The starting design was a 79-residue helical minibinder set against a bacterial protein containing a glycoside hydrolase family 19 catalytic domain. All structures and effects on binding described here were computed, not measured in a laboratory.

Target sequence: MSLTQQQLLQILPNARPVAGVFVPVLNTAMQRYQIVGRKRVAAFIAQLGHESGQLRYVREIWGPTPAQTKYEGRADLGNTQPGDGSKYRGRGLIQITGRANYAACGEALGLDLITQPELLELPQYAAMSAAWFWKQNGLNDLADRDQFNTVTRRINGGLNGLQDRLEIWSRARAVLL

Starting binder sequence: RKPGFDPEMKKRKVAEAEELFKIVYSAVEKGEKTDPEILIELYRVLSDIIFDYAETEEEEEYFMKVFEVFNQAMEINEQ

The two are predicted to dock like this:
């Protein structure tokens, strides 16, 4: 059921400074979205460890960047109002991005993320939004079948960082299995 | 020291964290909710300090204890 701090640090050693903050909120989030059992937890922690720099980062770089400008006006993200690209930048452990995803996540979590998108930077919601995204995208079923590359594609849109994700996943399986 | 380390920036971030922490600690002691904007800003500055500016294990341990109060504040806000 529960991931321990020792297990988390064996999987994500660079998370040591924030492990005490994230262990309880990750366990709550995983329980809520049925991320239970060794295969699901191992895949989940590996993917969000890569996405967050081992729990270092809960938001994209502050301020408009070329990437955030490219989010502007994107109908597939729902960014149809001026400033939406920067306002709805990637946040949380898995980088929820775009007005439409913030709205859907807010409805699922009971938060007004359209008005207060920065709430996803708080560890409880950074973890909960990652678990929500995971469940929403059917990633538990893929994790059960060890379809880690397919999980990577669903999170990232491709296989960027695959070697780092595989290395973390290898540690996660060794620690949890 | 890390490349680009700025001792004056460290002092400013620590001072900012201490000001925000006083507000959060007072609310936690009284069992009161803390404005989420204060918690967001405290988390941002604590994360910067502990990853980029903490120079000793003692400093890291100090800021990790500050995170324990942060967690209590989050729990109170969820009630």
């Amino acid at each position: 059921m529960s991931l321990t701090q020792q297990q988390l640090l064996q999987i994500l050693p660079n998370a040591r400074p924030v492990a005490g903050v994230f262990v309880p909120v990750l366990n709550t989030a995983m329980q809520r979205y049925q991320i239970v059992g060794r295969k699901r937890v191992a895949a989940f922690i590996a993917q969000l460890g890569h996405e967050s720099g081992q729990l270092r980062y809960v938001r994209e770089i502050w301020g408009p960047t070329p990437a955030q400008t490219k989010y502007e006006g994107r109908a597939d993200l729902g960014n149809t109002q001026p400033g939406d690209g920067s306002k709805y930048r990637g946040r949380g452990l898995i980088q929820i991005t775009g007005r439409a995803n913030y709205a859907a996540c807010g409805e699922a979590l009971g938060l007004d993320l359209i008005t207060q998108p920065e709430l996803l930077e708080l560890p409880q919601y950074a973890a909960m939004s990652a678990a929500w995204f995971w469940k929403q995208n059917g990633l538990n079923d893929l994790a059960d079948r060890d379809q880690f590359n397919t999980v990577t594609r669903r999170i990232n849109g491709g296989l960027n960082g695959l070697q780092d994700r595989l290395e973390i996943w290898s540690r996660a399986r060794a620690v949890l299995l | 020291r890390k490349p680009g380390f700025d001792p004056e920036m460290k002092k400013r971030k620590v001072a900012e964290a201490e000001e925000l922490f006083k507000i959060v600690y007072s609310a936690v002691e009284k069992g009161e909710k803390t404005d989420p904007e204060i918690l967001i800003e405290l988390y941002r500055v604590l994360s910067d300090i502990i990853f980029d500016y903490a120079e000793t294990e003692e400093e890291e341990e100090y800021f990790m204890k500050v995170f324990e109060v942060f967690n209590q504040a989050m729990e109170i806000n969820e009630q």

The binder lay on the target through helices 2 and 3. Binder residues Ile50, Phe51, Met64 and Phe67 covered a nonpolar patch formed by the target's Pro17, Val18 and Val21, while the binder's Ile40, Tyr43, Phe70 and Met74 gathered around target Leu122 and Pro123. Salt bridges joined binder Arg44, Asp52 and Glu60 to target Glu121, Arg56 and Arg16, respectively. Each design below was made from, and compared with, the best binder so far, called the baseline.

## Design 1: Phe67→Leu

The Phe67→Leu variant, modelled in complex with the target, was seemingly a stronger binder. In helix 3, phenylalanine had rested against target Val18 and Val21. Leucine kept only Val21, while binder Glu60 gained contact with target Pro17. The smaller side chain may have let the helix settle more comfortably. This design became the baseline.

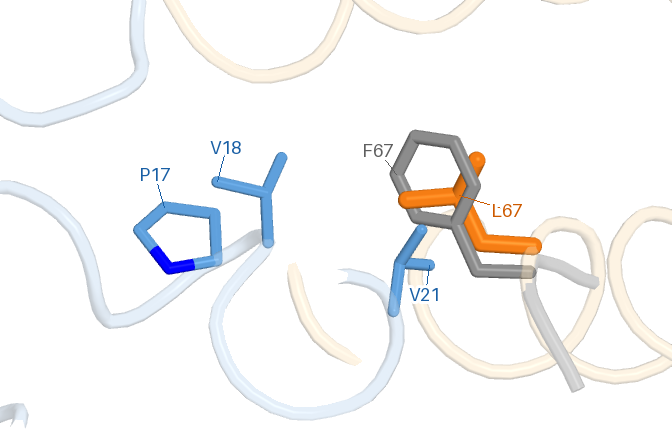
Phe67→Leu beside target Pro17, Val18 and Val21, with the old side chain in gray, the new one in orange and target residues in blue. Dashes in these pictures mark polar contacts in a single prediction; only those that persist from model to model count as bonds in the text.

## Design 2: Ser47→Thr/Glu60→Leu

With Ser47→Thr/Glu60→Leu, the design ranked above the baseline in predicted binding. Position 47, in helix 2, exchanged a faint contact with target Arg56 for one with target Val18. Leu60, in helix 3, stayed against target Pro17 but gave up the salt bridge to target Arg16, which binder Glu57 took over. Leucine plausibly suited the nonpolar proline ring, although neither substitution was tested alone. Both were carried forward.

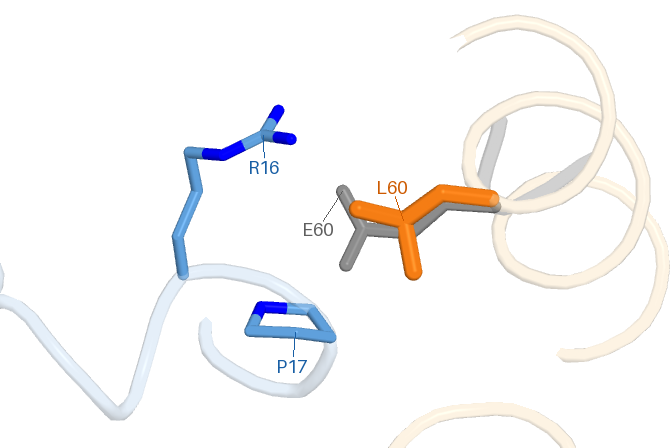
Glu60→Leu beside target Arg16 and Pro17.

## Design 3: Ile50→Val

With Ile50→Val, the binder was expected to hold the target much as before. Both side chains reached from helix 2 to target Pro17, so isoleucine's extra carbon appeared dispensable. The baseline was unchanged.

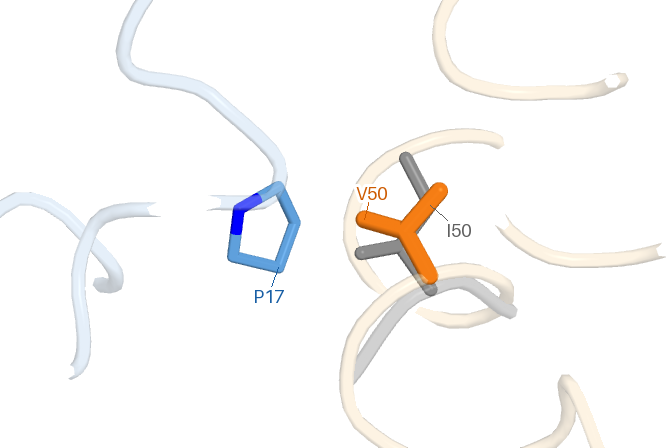
Ile50→Val next to target Pro17.

## Design 4: Ile50→Val/Asn71→Ser

Under Ile50→Val/Asn71→Ser, interaction with the target was predicted to be favoured. Val50 again met target Pro17. In the baseline, Asn71 of helix 3 only grazed target Gly20, Val21 and Pro24, and serine grazed just Val21. Binder Met64 gained contact with target Arg16, and binder Met74 shifted from target Leu122 to Pro123 and Gln124. Because Val50 alone had made no clear difference, the gain probably depended on Ser71, by itself or together with the valine. Both entered the baseline.

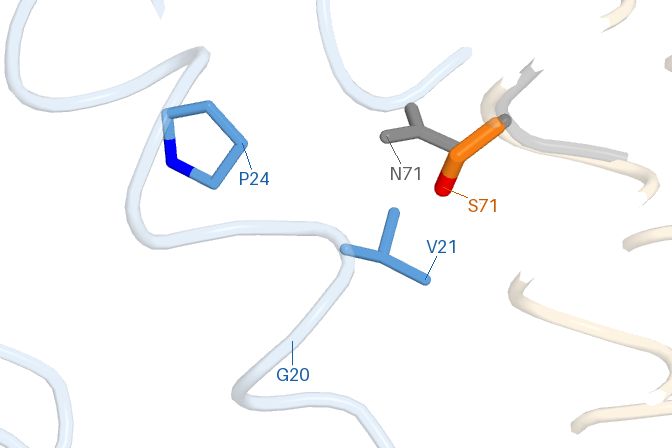
Asn71→Ser near target Gly20, Val21 and Pro24.

## Design 5: Leu39→Asn/Glu78→Met

Computed engagement of the target by the Leu39→Asn/Glu78→Met variant waned sharply, and the design was set aside. No reliable pose emerged. In the baseline, Leu39 of helix 2 brushed target Leu122, and Glu78 of helix 3 formed hydrogen bonds to target Gln124 and Tyr125. Methionine is a poor substitute in such bonds, and asparagine may have unsettled helix 2, so either could have been responsible.

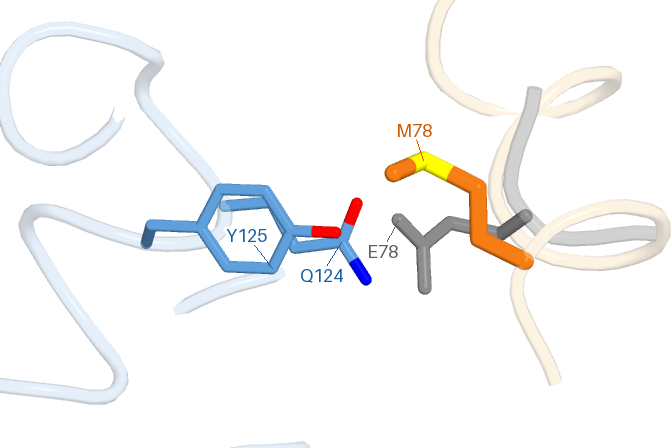
Glu78→Met with target Gln124 and Tyr125.

## Design 6: Ile40→Asp

The Ile40→Asp variant was modelled as a much weaker binder and was not kept. Isoleucine had nestled from helix 2 against target Glu118, Leu119 and Leu122, whereas the variant could not be placed with confidence. Aspartate presumably removed nonpolar packing while bringing a negative charge close to that of Glu118.

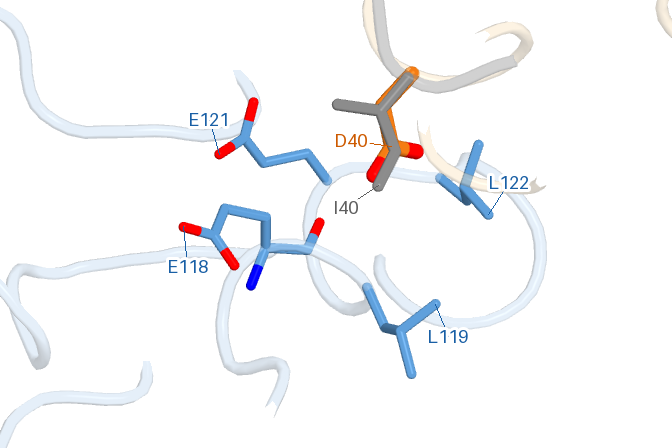
Ile40→Asp laid onto the baseline pose, with target Glu118, Leu119, Glu121 and Leu122.

## Design 7: Leu60→Ile/Phe70→Tyr

With Leu60→Ile/Phe70→Tyr, predicted binding fell below that of the baseline. Both helix 3 positions lost packing: Ile60 only skimmed target Arg16 and Pro17, and Tyr70 kept target Pro123 but lost Leu122. Either isoleucine's branching near the backbone or tyrosine's added hydroxyl could have spoiled the fit. Neither was retained.

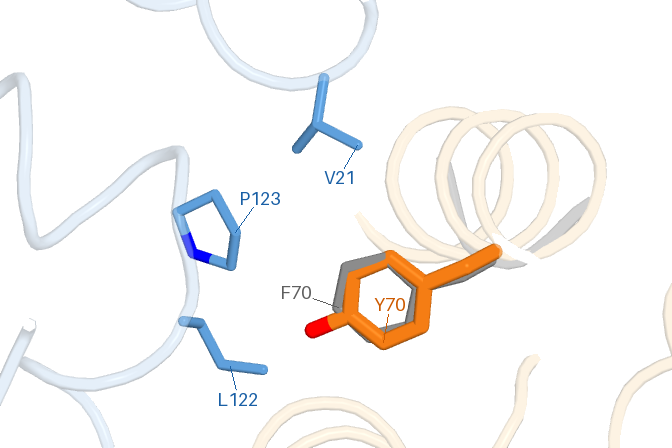
Phe70→Tyr beside target Val21, Leu122 and Pro123.

## Design 8: Tyr43→Asn/Leu60→Tyr

With Tyr43→Asn/Leu60→Tyr, the design was expected to bind far less avidly and was dropped. Its position on the target was uncertain. The small, polar asparagine probably could not replace the helix 2 ring that had lain against target Val58 and Pro123, though a bulky Tyr60 might also have crowded target Pro17, where leucine had fitted.

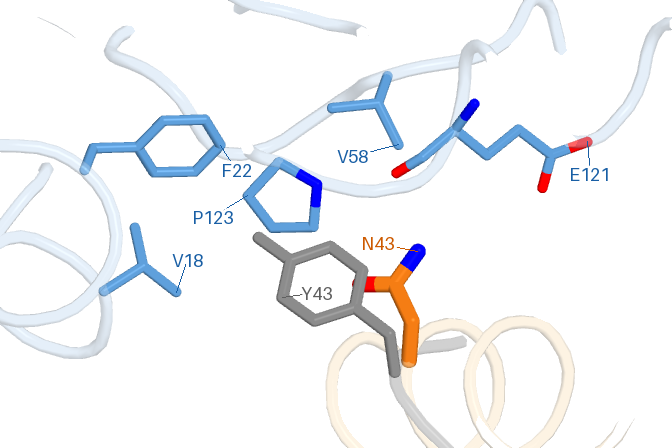
Tyr43→Asn laid onto the baseline pose, with target Val18, Phe22, Val58, Glu121 and Pro123.

## Design 9: Tyr43→Ile/Met74→Ala

Under Tyr43→Ile/Met74→Ala, the modelled interaction was strongly disfavoured, and the baseline stood. No dependable complex was obtained. Isoleucine, though nonpolar, lacked the ring that had met target Val58 and Pro123, and alanine lacked methionine's reach from helix 3 to target Pro123 and Gln124. The result was consistent with a need for an aromatic residue at 43, but did not isolate it.

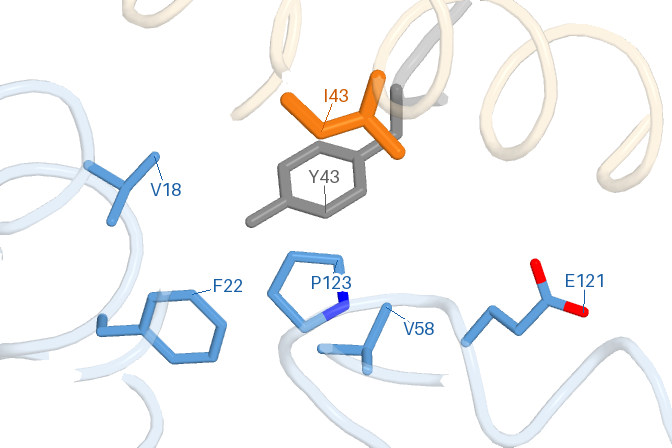
Tyr43→Ile laid onto the baseline pose, with target Val18, Phe22, Val58, Glu121 and Pro123.

## Design 10: Arg44→Gln

Predicted engagement by the Arg44→Gln variant persisted essentially unchanged. In helix 2, arginine had formed a salt bridge with target Glu121 and leaned on target Arg59, but lay near the positive charges of both Arg59 and target Arg91. Glutamine scarcely reached Arg59 or Glu121, so lost attraction and relieved repulsion may have cancelled. Arg44 stayed.

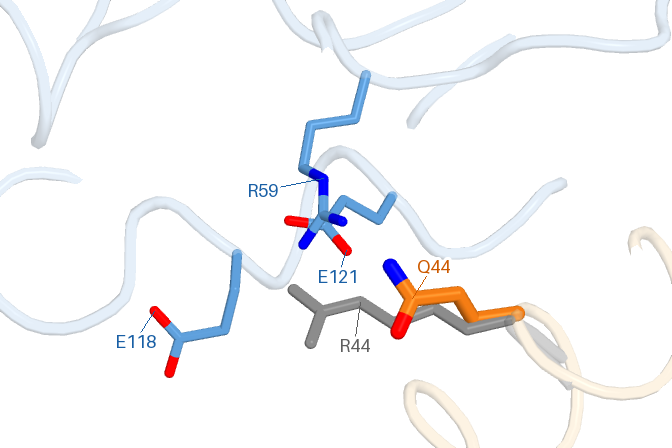
Arg44→Gln near target Arg59, Glu118 and Glu121.

## Design 11: Thr47→Glu/Met74→His

The Thr47→Glu/Met74→His variant, as modelled, was a far weaker binder and was discarded. Where threonine had brushed target Val18, Glu47 formed a salt bridge with target Arg59. His74 lost methionine's contact with target Pro123 but lay against Leu122, Gln124 and Tyr125, with a hydrogen bond to Gln124. These apparently useful contacts did not explain the loss.

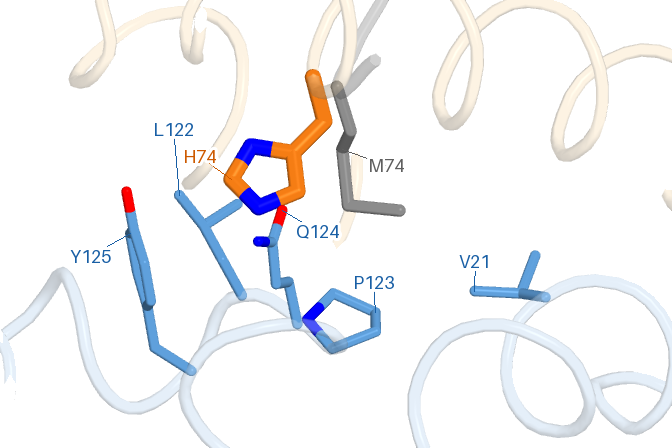
Met74→His among target Val21, Leu122, Pro123, Gln124 and Tyr125.

## Design 12: Ile40→Val/Glu78→Ser

With Ile40→Val/Glu78→Ser, the design ranked alongside the baseline in computed binding and did not replace it. Val40 lost target Leu119 but kept Glu118 and Leu122, and Ser78 retained the hydrogen bond to target Gln124 but not to Tyr125. Binder Met74 traded target Pro123 for Leu122. Shorter side chains were perhaps tolerated because they preserved nonpolar packing at 40 and hydrogen bonding at 78.

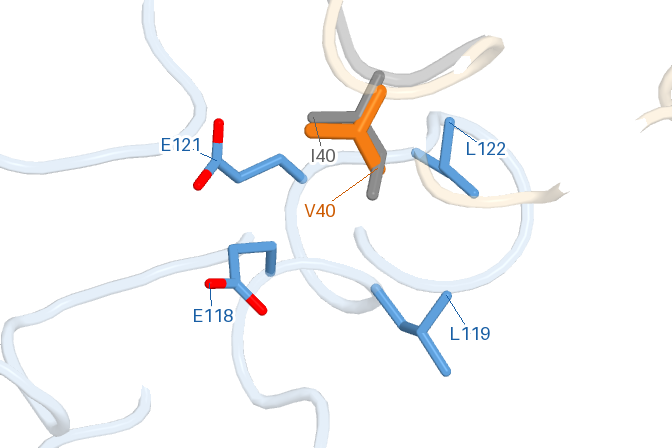
Ile40→Val beside target Glu118, Leu119, Glu121 and Leu122.

## Design 13: Asp52→Glu

With Asp52→Glu, the design was predicted to bind about as avidly as before. Either acid bridged from helix 2 to target Arg56, suggesting that this flexible partner accommodated both lengths. The baseline kept Asp52.

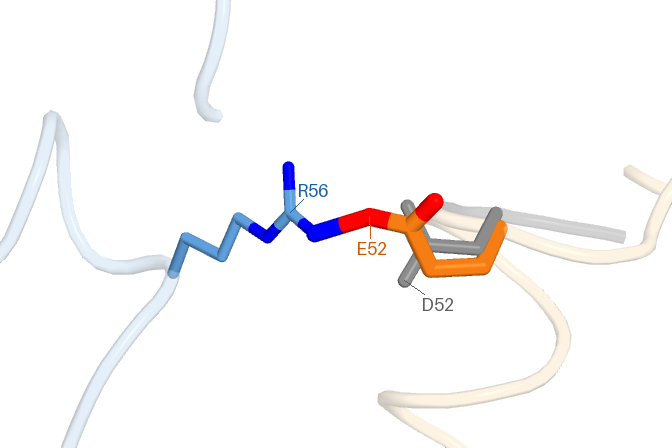
Asp52→Glu next to target Arg56.

## Design 14: Ser26→Glu/Tyr43→Phe

Under Ser26→Glu/Tyr43→Phe, the computed interaction was largely unaffected. Neither residue at position 26, in helix 1, made steady contact with the target. Phe43 preserved packing against target Val58 and Pro123 and added Phe22, while binder Asp48 gained a salt bridge to target Arg56. The tyrosine hydroxyl thus seemed unnecessary. Neither substitution was adopted.

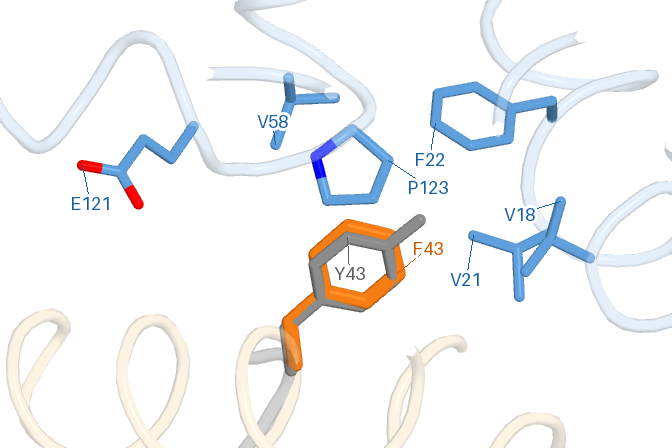
Tyr43→Phe among target Val18, Val21, Phe22, Val58, Glu121 and Pro123.

## Design 15: Phe5→Tyr/Tyr43→Phe

Modelled engagement by the Phe5→Tyr/Tyr43→Phe variant remained about level with the baseline, which was retained. Position 5, in a binder loop, had no lasting target contact before or after. Phe43 again met target Phe22, Val58 and Pro123, and binder Asp48 again paired with target Arg56, reinforcing the inference that the ring was the useful part of Tyr43.

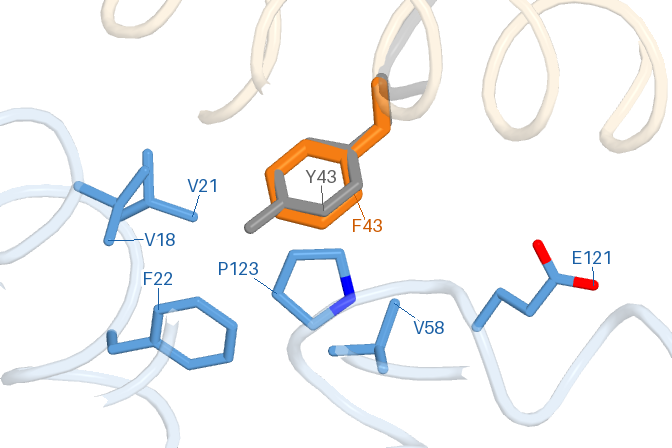
Tyr43→Phe with target Val18, Val21, Phe22, Val58, Glu121 and Pro123.

## The resulting binder

The best of the series was design 4, which carried Ser47→Thr/Ile50→Val/Glu60→Leu/Phe67→Leu/Asn71→Ser relative to the start. It was predicted to bind far better than the starting design, with a confidently modelled interface.

Final binder sequence: RKPGFDPEMKKRKVAEAEELFKIVYSAVEKGEKTDPEILIELYRVLTDIVFDYAETEEELEYFMKVLEVFSQAMEINEQ

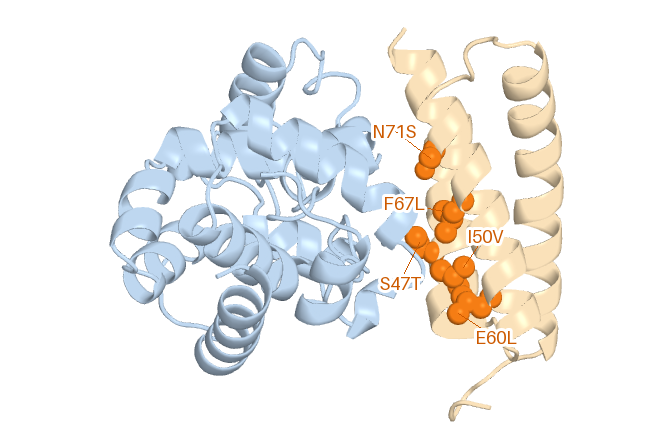
The whole final complex, with the target in pale blue, the binder in pale orange and side chains that differ from the start as orange spheres.

The predictions favoured nonpolar coverage of both target patches. Around target Pro17, Val18 and Val21, this meant binder Phe51 and Met64, valine or isoleucine at 50, and leucine at 60 and 67, with a small serine nearby at 71. Around target Leu122 and Pro123, it meant isoleucine or valine at binder position 40, an aromatic ring at 43, phenylalanine at 70 and methionine at 74. The favoured designs also placed acids at 52 and 57, facing target Arg56 and Arg16, and a hydrogen-bonding side chain at 78, facing target Gln124. Position 44 did not need its charge.

The clearest thing to avoid was aspartate at binder position 40. Removing the ring at 43 also looked costly, as did Asn39 with Met78, Glu47 with His74 and, less severely, Ile60 with Tyr70, although these warnings all rested on paired substitutions.